# Reading the interface between a helical minibinder and TusA

The starting design was a 63-residue minibinder that rested two helices against the bacterial sulfurtransferase TusA. Every structure and binding outcome described here came from computation, and none was measured.

TusA sequence: MKDLDIMPDQTLDLRGLKCPLPVLKARRAIKAMDKGEQLEVLADDPAAVLDFAHFCEVDQHELEESSSDDTGDGPPTLRFLIRV

Starting binder: SARQDLAEEIVILKRFLRFWRRLLSEALARPRTSGNRRDIAAYRQRIRIIEEMLRETQAAYAQ

The binder's first helix supplied most of the interface. Its Asp5, Glu8 and Glu9 faced a basic patch formed by TusA's Arg27, Arg28 and Lys31, while its Phe16, Phe19 and Trp20 lay across a surface that included TusA's Pro20, Leu50, Asp51 and His54. From the second helix, Arg46, Ile50 and Met53 met the target loop carrying Cys19 and Pro20.

Each candidate was built on the template, meaning the best design so far, and compared with it.

## The middle of the first helix

The first candidate changed binder Phe19, which lay against TusA's Leu50 and His54, to Ser. The variant was predicted to lose affinity and was set aside. No reliable binding pose emerged, plausibly because a small, polar serine could not cover the surface that the ring had buried.

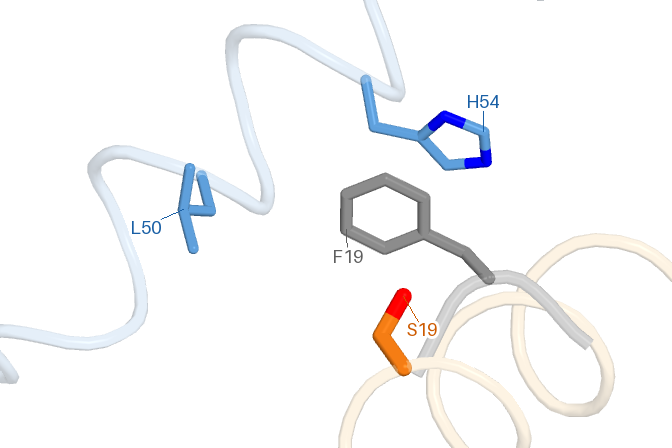
Phe19 to Ser beside TusA's Leu50 and His54, with the old side chain in gray, the new one in orange and target residues in blue. Throughout, dashed lines are the polar contacts of just the one model drawn; the description keeps to bonds found in a majority of the models.

Binder Phe16, nestled among TusA's Pro20, Val23, Asp51 and His54, was changed to Tyr. With tyrosine introduced, the computed affinity fell, and the template stood. The binder could not be placed with confidence, which suggested that the site had little room for an added hydroxyl.

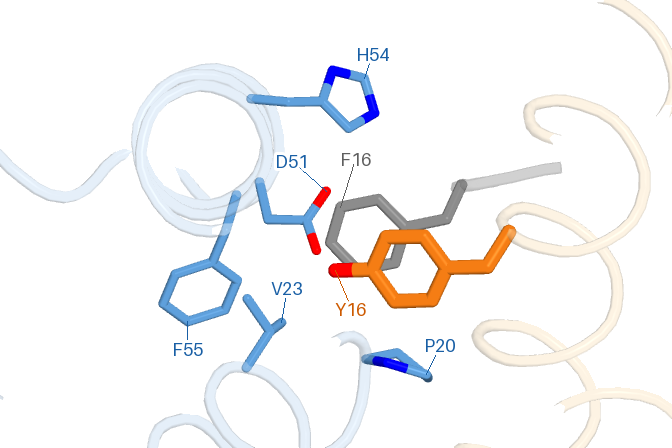
Phe16 to Tyr among TusA's Pro20, Val23, Asp51, His54 and Phe55.

At the same site, the next candidate changed Phe16 to Met. This seemed to enhance predicted affinity greatly, and it became the template. Methionine kept the contacts with TusA's Pro20, Val23 and Asp51 but gave up His54. Meanwhile, binder Leu13 reached the target's Pro20, and binder Ile50 reached its Cys19. A slim, flexible side chain may have let both helices settle against that loop better than a rigid ring did.

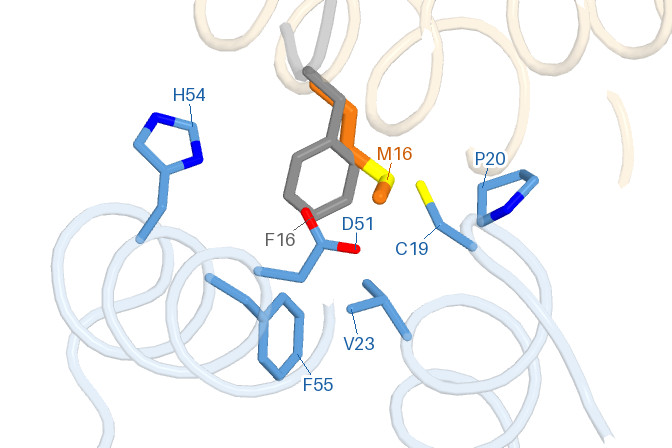
Phe16 to Met with TusA's Cys19, Pro20, Val23, Asp51, His54 and Phe55.

Two binder substitutions came together next, Leu13 to Phe and Arg15 to Lys. The leucine had touched TusA's Pro20 and Leu24, while the arginine had leaned on its Val58 and formed a salt bridge with its Asp59. Here is what the pair did: it sharply lowered modelled affinity, and neither was kept. There was no dependable pose to inspect. The ring could have crowded the loop, or the shorter lysine could have weakened the salt bridge, but the two effects could not be separated.

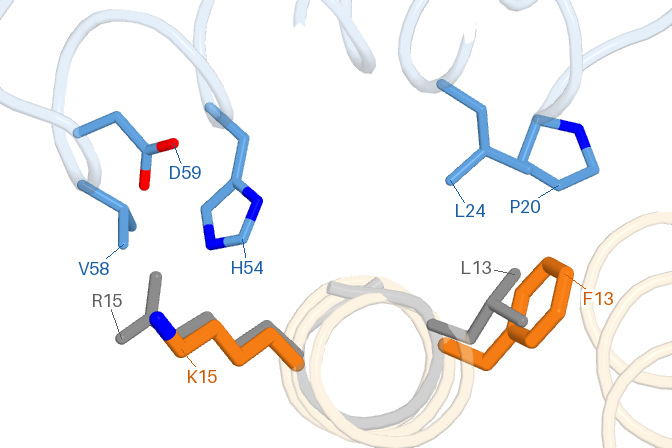
Leu13 to Phe and Arg15 to Lys near TusA's Pro20, Leu24, His54, Val58 and Asp59.

## Facing the basic patch

Binder Glu9, which touched TusA's Leu24 and paired with its Arg28, was changed to Ser. In terms of predicted binding, this was neither a clear gain nor a clear loss, so the template kept Glu9. Serine only grazed those two residues, implying that the salt bridge added little, as is common for charge pairs exposed to water.

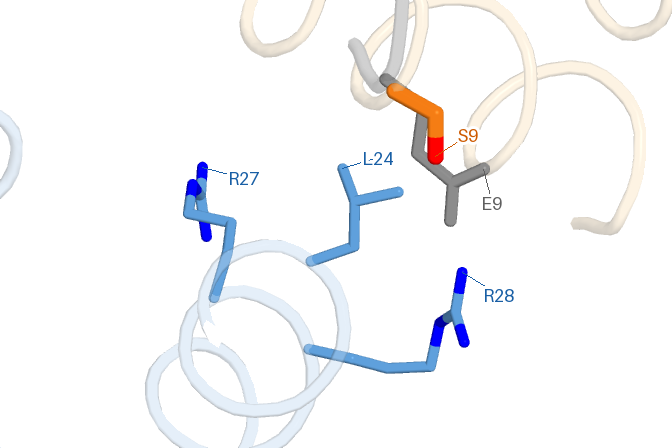
Glu9 to Ser opposite TusA's Leu24, Arg27 and Arg28.

The next candidate combined Glu9 to Ile with Phe19 to Arg, altering the binder's contacts with TusA's Leu24 and Arg28 at one site and Leu50 and His54 at the other. Computed binding was diminished, and the pair was dropped.

Isoleucine retained the target's Leu24 without the salt bridge, while arginine lay against its Leu50 and His54 and hydrogen-bonded to the histidine. Binder Asp5 gained a salt bridge to TusA's Arg27, but binder Met16 and Met53 lost touch with the target's Val23 and Leu21, respectively. The new polar contacts may not have repaid the lost packing, though neither substitution could be blamed alone.

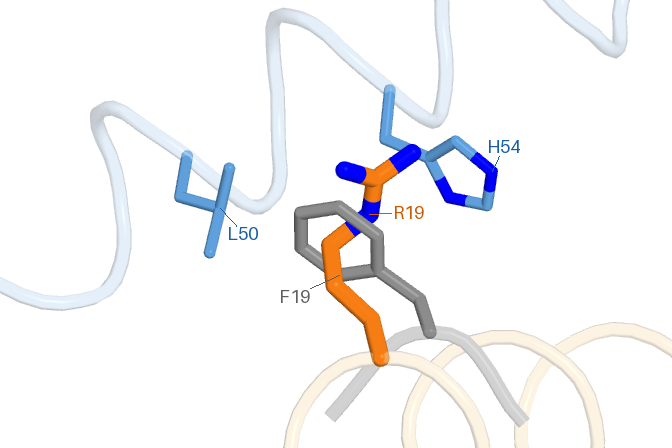
Phe19 to Arg beside TusA's Leu50 and His54.

Another pair changed binder Asp5 to Leu and Ile12 to Thr. The aspartate had paired with TusA's Lys31, and the isoleucine had rested on its Leu24 and Arg27. This variant was predicted to gain affinity, and both substitutions entered the template. Leu5 merely brushed the target's Arg28, whereas Thr12 preserved the old packing and added a hydrogen bond to Arg27. Threonine branches like isoleucine but carries a hydroxyl, which probably suited a spot between a greasy leucine and a charged arginine.

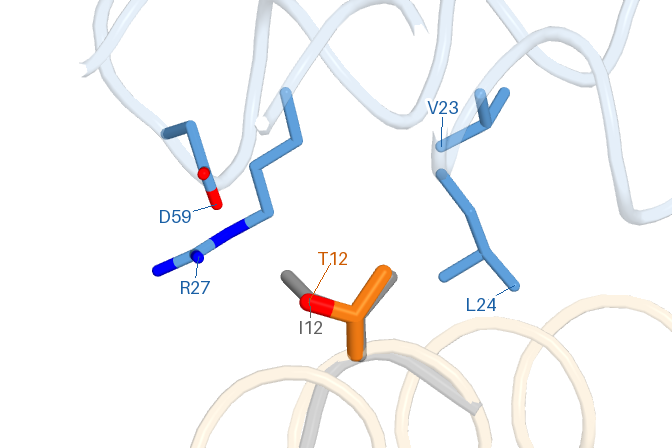
Ile12 to Thr with TusA's Val23, Leu24, Arg27 and Asp59.

## The second helix and the cysteine loop

Binder Arg46 was changed to Asn. It had lain against TusA's Cys19 and Ala47 and formed a salt bridge with its Asp45. With asparagine introduced, modelled affinity fell steeply, so Arg46 stayed. Only the Cys19 contact survived, suggesting that asparagine was too short to span this part of the target.

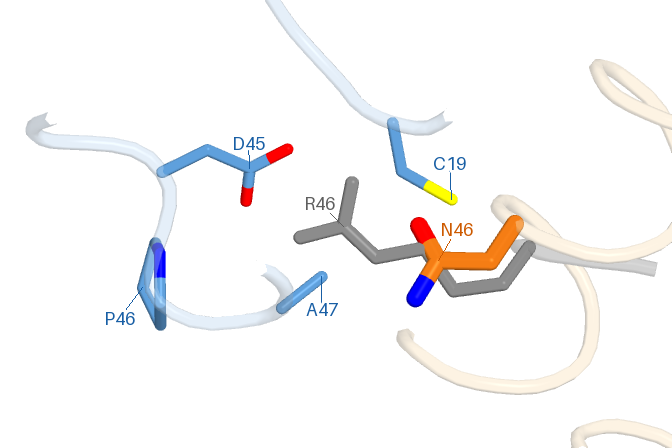
Arg46 to Asn near TusA's Cys19, Asp45, Pro46 and Ala47.

One helical turn along, binder Ile50, which covered TusA's Cys19 and Pro20, was changed to Gly. This seemed to diminish predicted affinity severely and was not carried forward. Glycine made no lasting contact with the target. Removing the side chain likely left a gap against the loop and may also have loosened the helix.

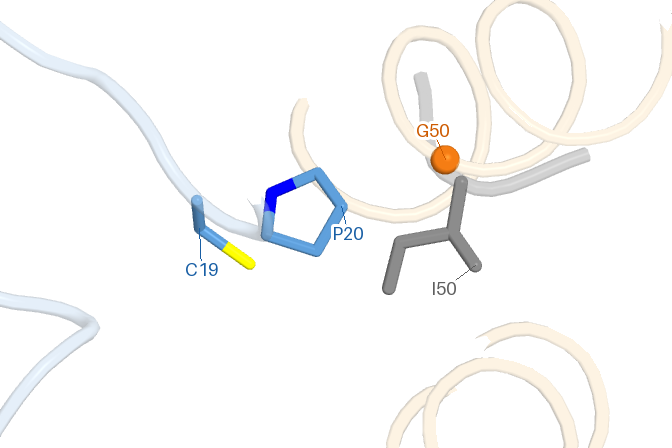
Ile50 to Gly beside TusA's Cys19 and Pro20.

## Across both helices

The next candidate returned binder Thr12 to Ile, where threonine had touched TusA's Leu24 and hydrogen-bonded to its Arg27. The reversal lowered computed affinity, and Thr12 remained. Isoleucine still packed against both residues but could not make the hydrogen bond. Because binder Leu5 was left in place, this comparison showed that threonine contributed in its own right, most likely through its hydroxyl.

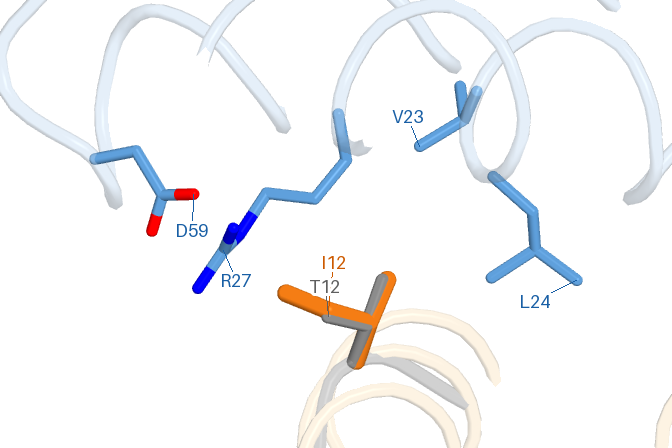
Thr12 to Ile with TusA's Val23, Leu24, Arg27 and Asp59.

Binder Leu13 to Lys was then paired with Arg46 to Tyr. The leucine had sat on TusA's Pro20 and Leu24, and the arginine had spanned its Cys19, Asp45 and Ala47. In terms of predicted binding, this was a long step backward, and the template was unchanged. No trustworthy pose was found. A charge on a hydrophobic patch and a stiff ring in place of a flexible chain were both plausible causes.

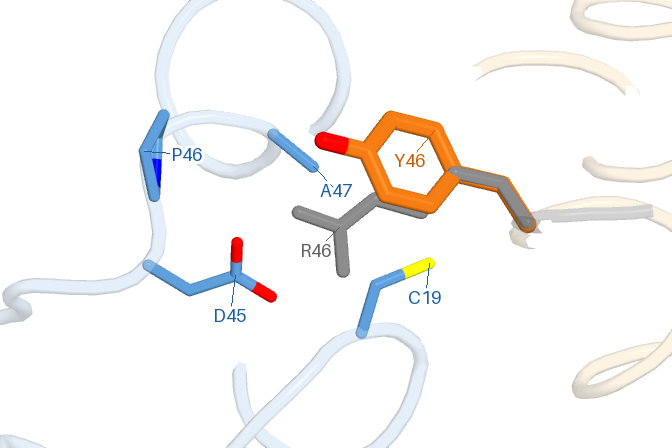
Arg46 to Tyr, laid onto the template's pose, near TusA's Cys19, Asp45, Pro46 and Ala47.

Next came binder Glu8 to Gln with Arg46 to Met. The glutamate had formed salt bridges with TusA's Arg27 and Lys31, while the arginine had met its Cys19, Asp45 and Ala47. Modelled binding was greatly diminished, and both were discarded. The binder's placement became uncertain. Each substitution removed a charge while keeping a fairly long side chain, so charge may have mattered at one or both sites.

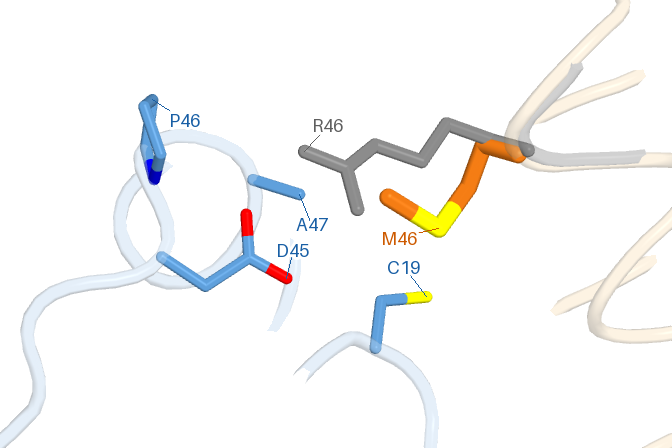
Arg46 to Met, laid onto the template's pose, with TusA's Cys19, Asp45, Pro46 and Ala47.

Binder Met16, in contact with TusA's Pro20, Val23 and Asp51, was changed back to Phe. The variant was predicted to lose a great deal of affinity, so Met16 stayed. Although phenylalanine had been accommodated in the starting design, here it gave no convincing pose. Together with the tyrosine result, this suggested that the site preferred a flexible chain to an aromatic ring.

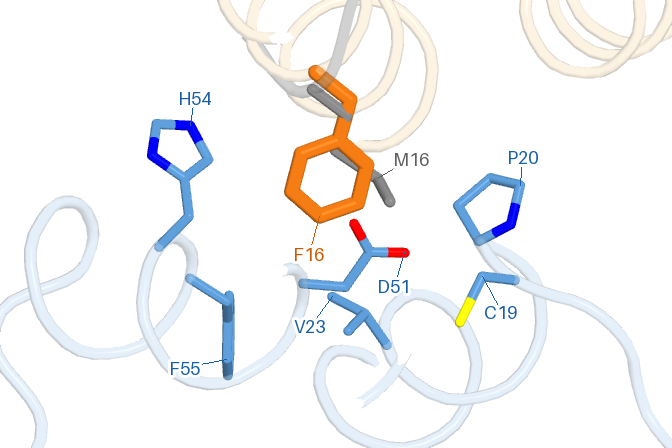
Met16 to Phe among TusA's Cys19, Pro20, Val23, Asp51, His54 and Phe55.

The following candidate changed binder Glu8 to Tyr and Glu9 to Val. In this template, the former paired with TusA's Arg27 and Lys31, and the latter touched its Leu24. With both introduced, computed affinity fell sharply, and neither was adopted. No well-defined complex emerged. Since serine had been tolerated at position 9, losing Glu8 was a tempting explanation, but valine, a poor helix former, could also have contributed.

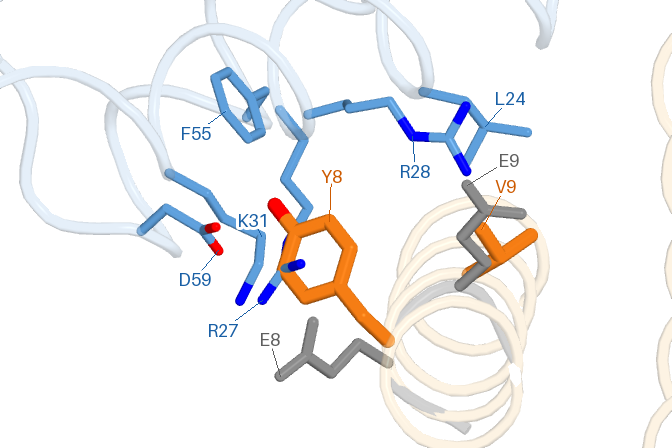
Glu8 to Tyr and Glu9 to Val, laid onto the template's pose, facing TusA's Leu24, Arg27, Arg28 and Lys31.

## Around the rim

Binder Ile49, which only skimmed TusA's Cys19 and Pro20, was changed to Asn. This seemed to enhance predicted affinity by a wide margin, and the candidate became the template. Asparagine touched the loop just as lightly, and binder Arg46 lost its salt bridge to the target's Asp45. The contacts did not explain the gain.

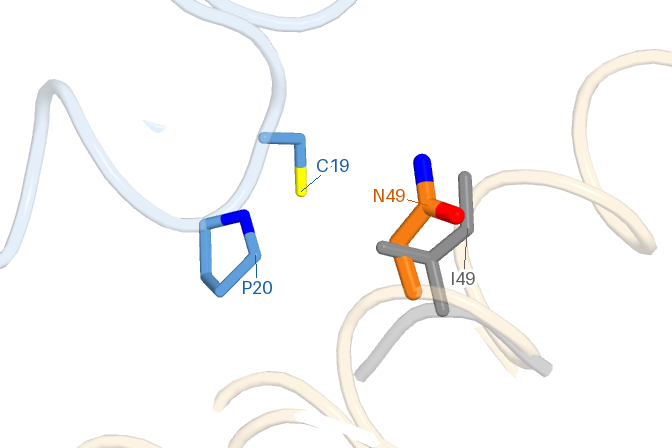
Ile49 to Asn beside TusA's Cys19 and Pro20.

Binder Arg15 to Ser was combined with Ala29 to Lys. The arginine had engaged TusA's Val58 and Asp59, whereas the alanine had no consistent partner on the target. The pair left modelled affinity about unchanged, and the template stood. Ser15 hydrogen-bonded to TusA's His54, Lys29 stayed off the interface, and the target's Leu24 exchanged contact with binder Thr12 for Met53. The new contacts may have offset the lost ones.

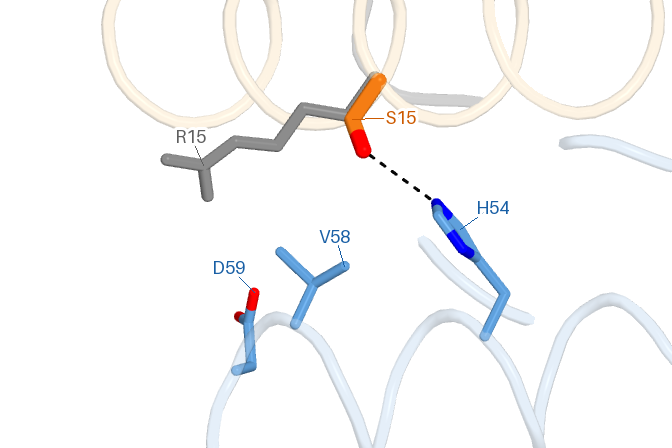
Arg15 to Ser near TusA's His54, Val58 and Asp59.

Another candidate changed binder Glu9 to Asp and Met53 to Thr. The glutamate had met TusA's Leu24 and Arg28, and the methionine had covered its Pro20 and Leu21. In terms of predicted binding, this was roughly level with the template, which was retained. Aspartate kept both the packing and the salt bridge. Threonine held only the target's Pro20, and binder Arg46 slipped off its Cys19, apparently at little net cost.

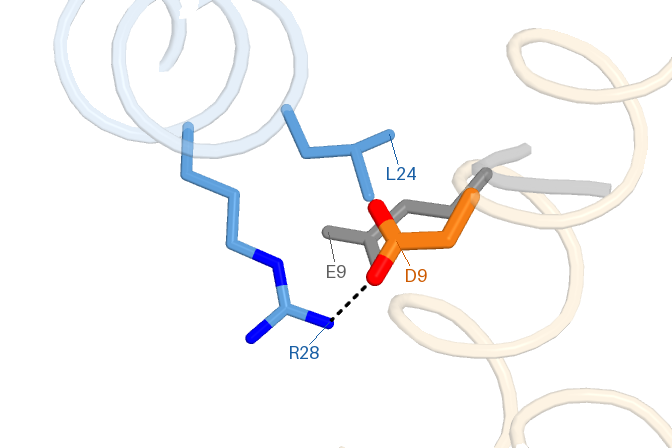
Glu9 to Asp opposite TusA's Leu24 and Arg28.

Binder Leu23, in glancing contact with TusA's Leu50, was changed to Ser. Computed binding was essentially unaffected, and the template kept leucine. Serine made no persistent contact, so that light touch had probably contributed little.

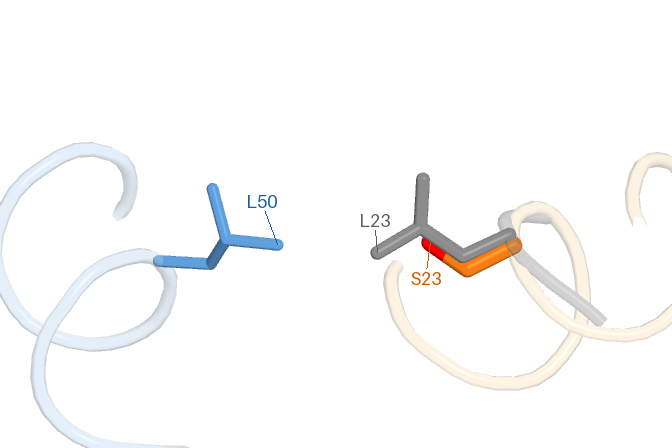
Leu23 to Ser beside TusA's Leu50.

## The whole interface

The best design overall carried Asp5 to Leu, Ile12 to Thr, Phe16 to Met and Ile49 to Asn. Its interface was modelled with confidence, and it was predicted to bind far better than the starting design.

Final binder: SARQLLAEEIVTLKRMLRFWRRLLSEALARPRTSGNRRDIAAYRQRIRNIEEMLRETQAAYAQ

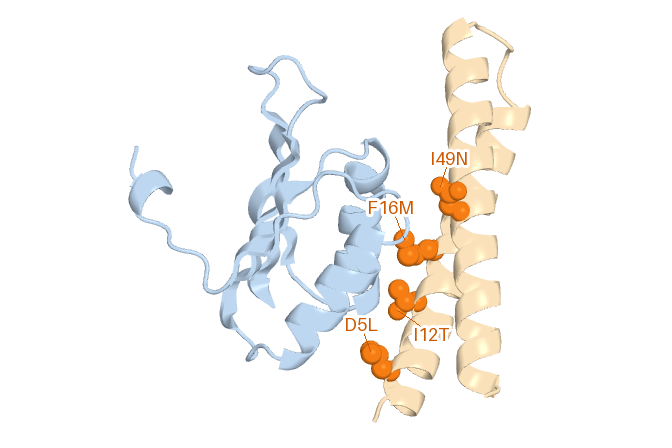
The final complex, with TusA in pale blue, the binder in pale orange and the side chains that differ from the start as orange spheres.

The predictions favored a binder that covered TusA's Cys19 and Pro20 loop and the adjoining helix with nonaromatic, hydrophobic side chains: flexible Met at position 16, Ile at 50 and probably Leu at 13. They favored Arg at 46, perhaps for its reach, since the best design did without its salt bridge. Aromatics sat well against the target's Leu50, where binder Phe19 outperformed serine and Trp20, which was never varied, also hydrogen-bonded to TusA's Asp51.

Toward the target's basic patch, the predictions favored Thr at binder position 12 for packing combined with a hydrogen bond, and probably Glu at 8, although that residue was only changed in pairs. They strongly preferred Asn to Ile at 49, for no evident reason. Binder positions 9 and 23 tolerated serine, and 15 and 53 accepted smaller polar residues in paired substitutions. The choices they argued against were an aromatic ring at 16, a short side chain at 19, 46 or 50, and, more tentatively, bulk or charge at 13.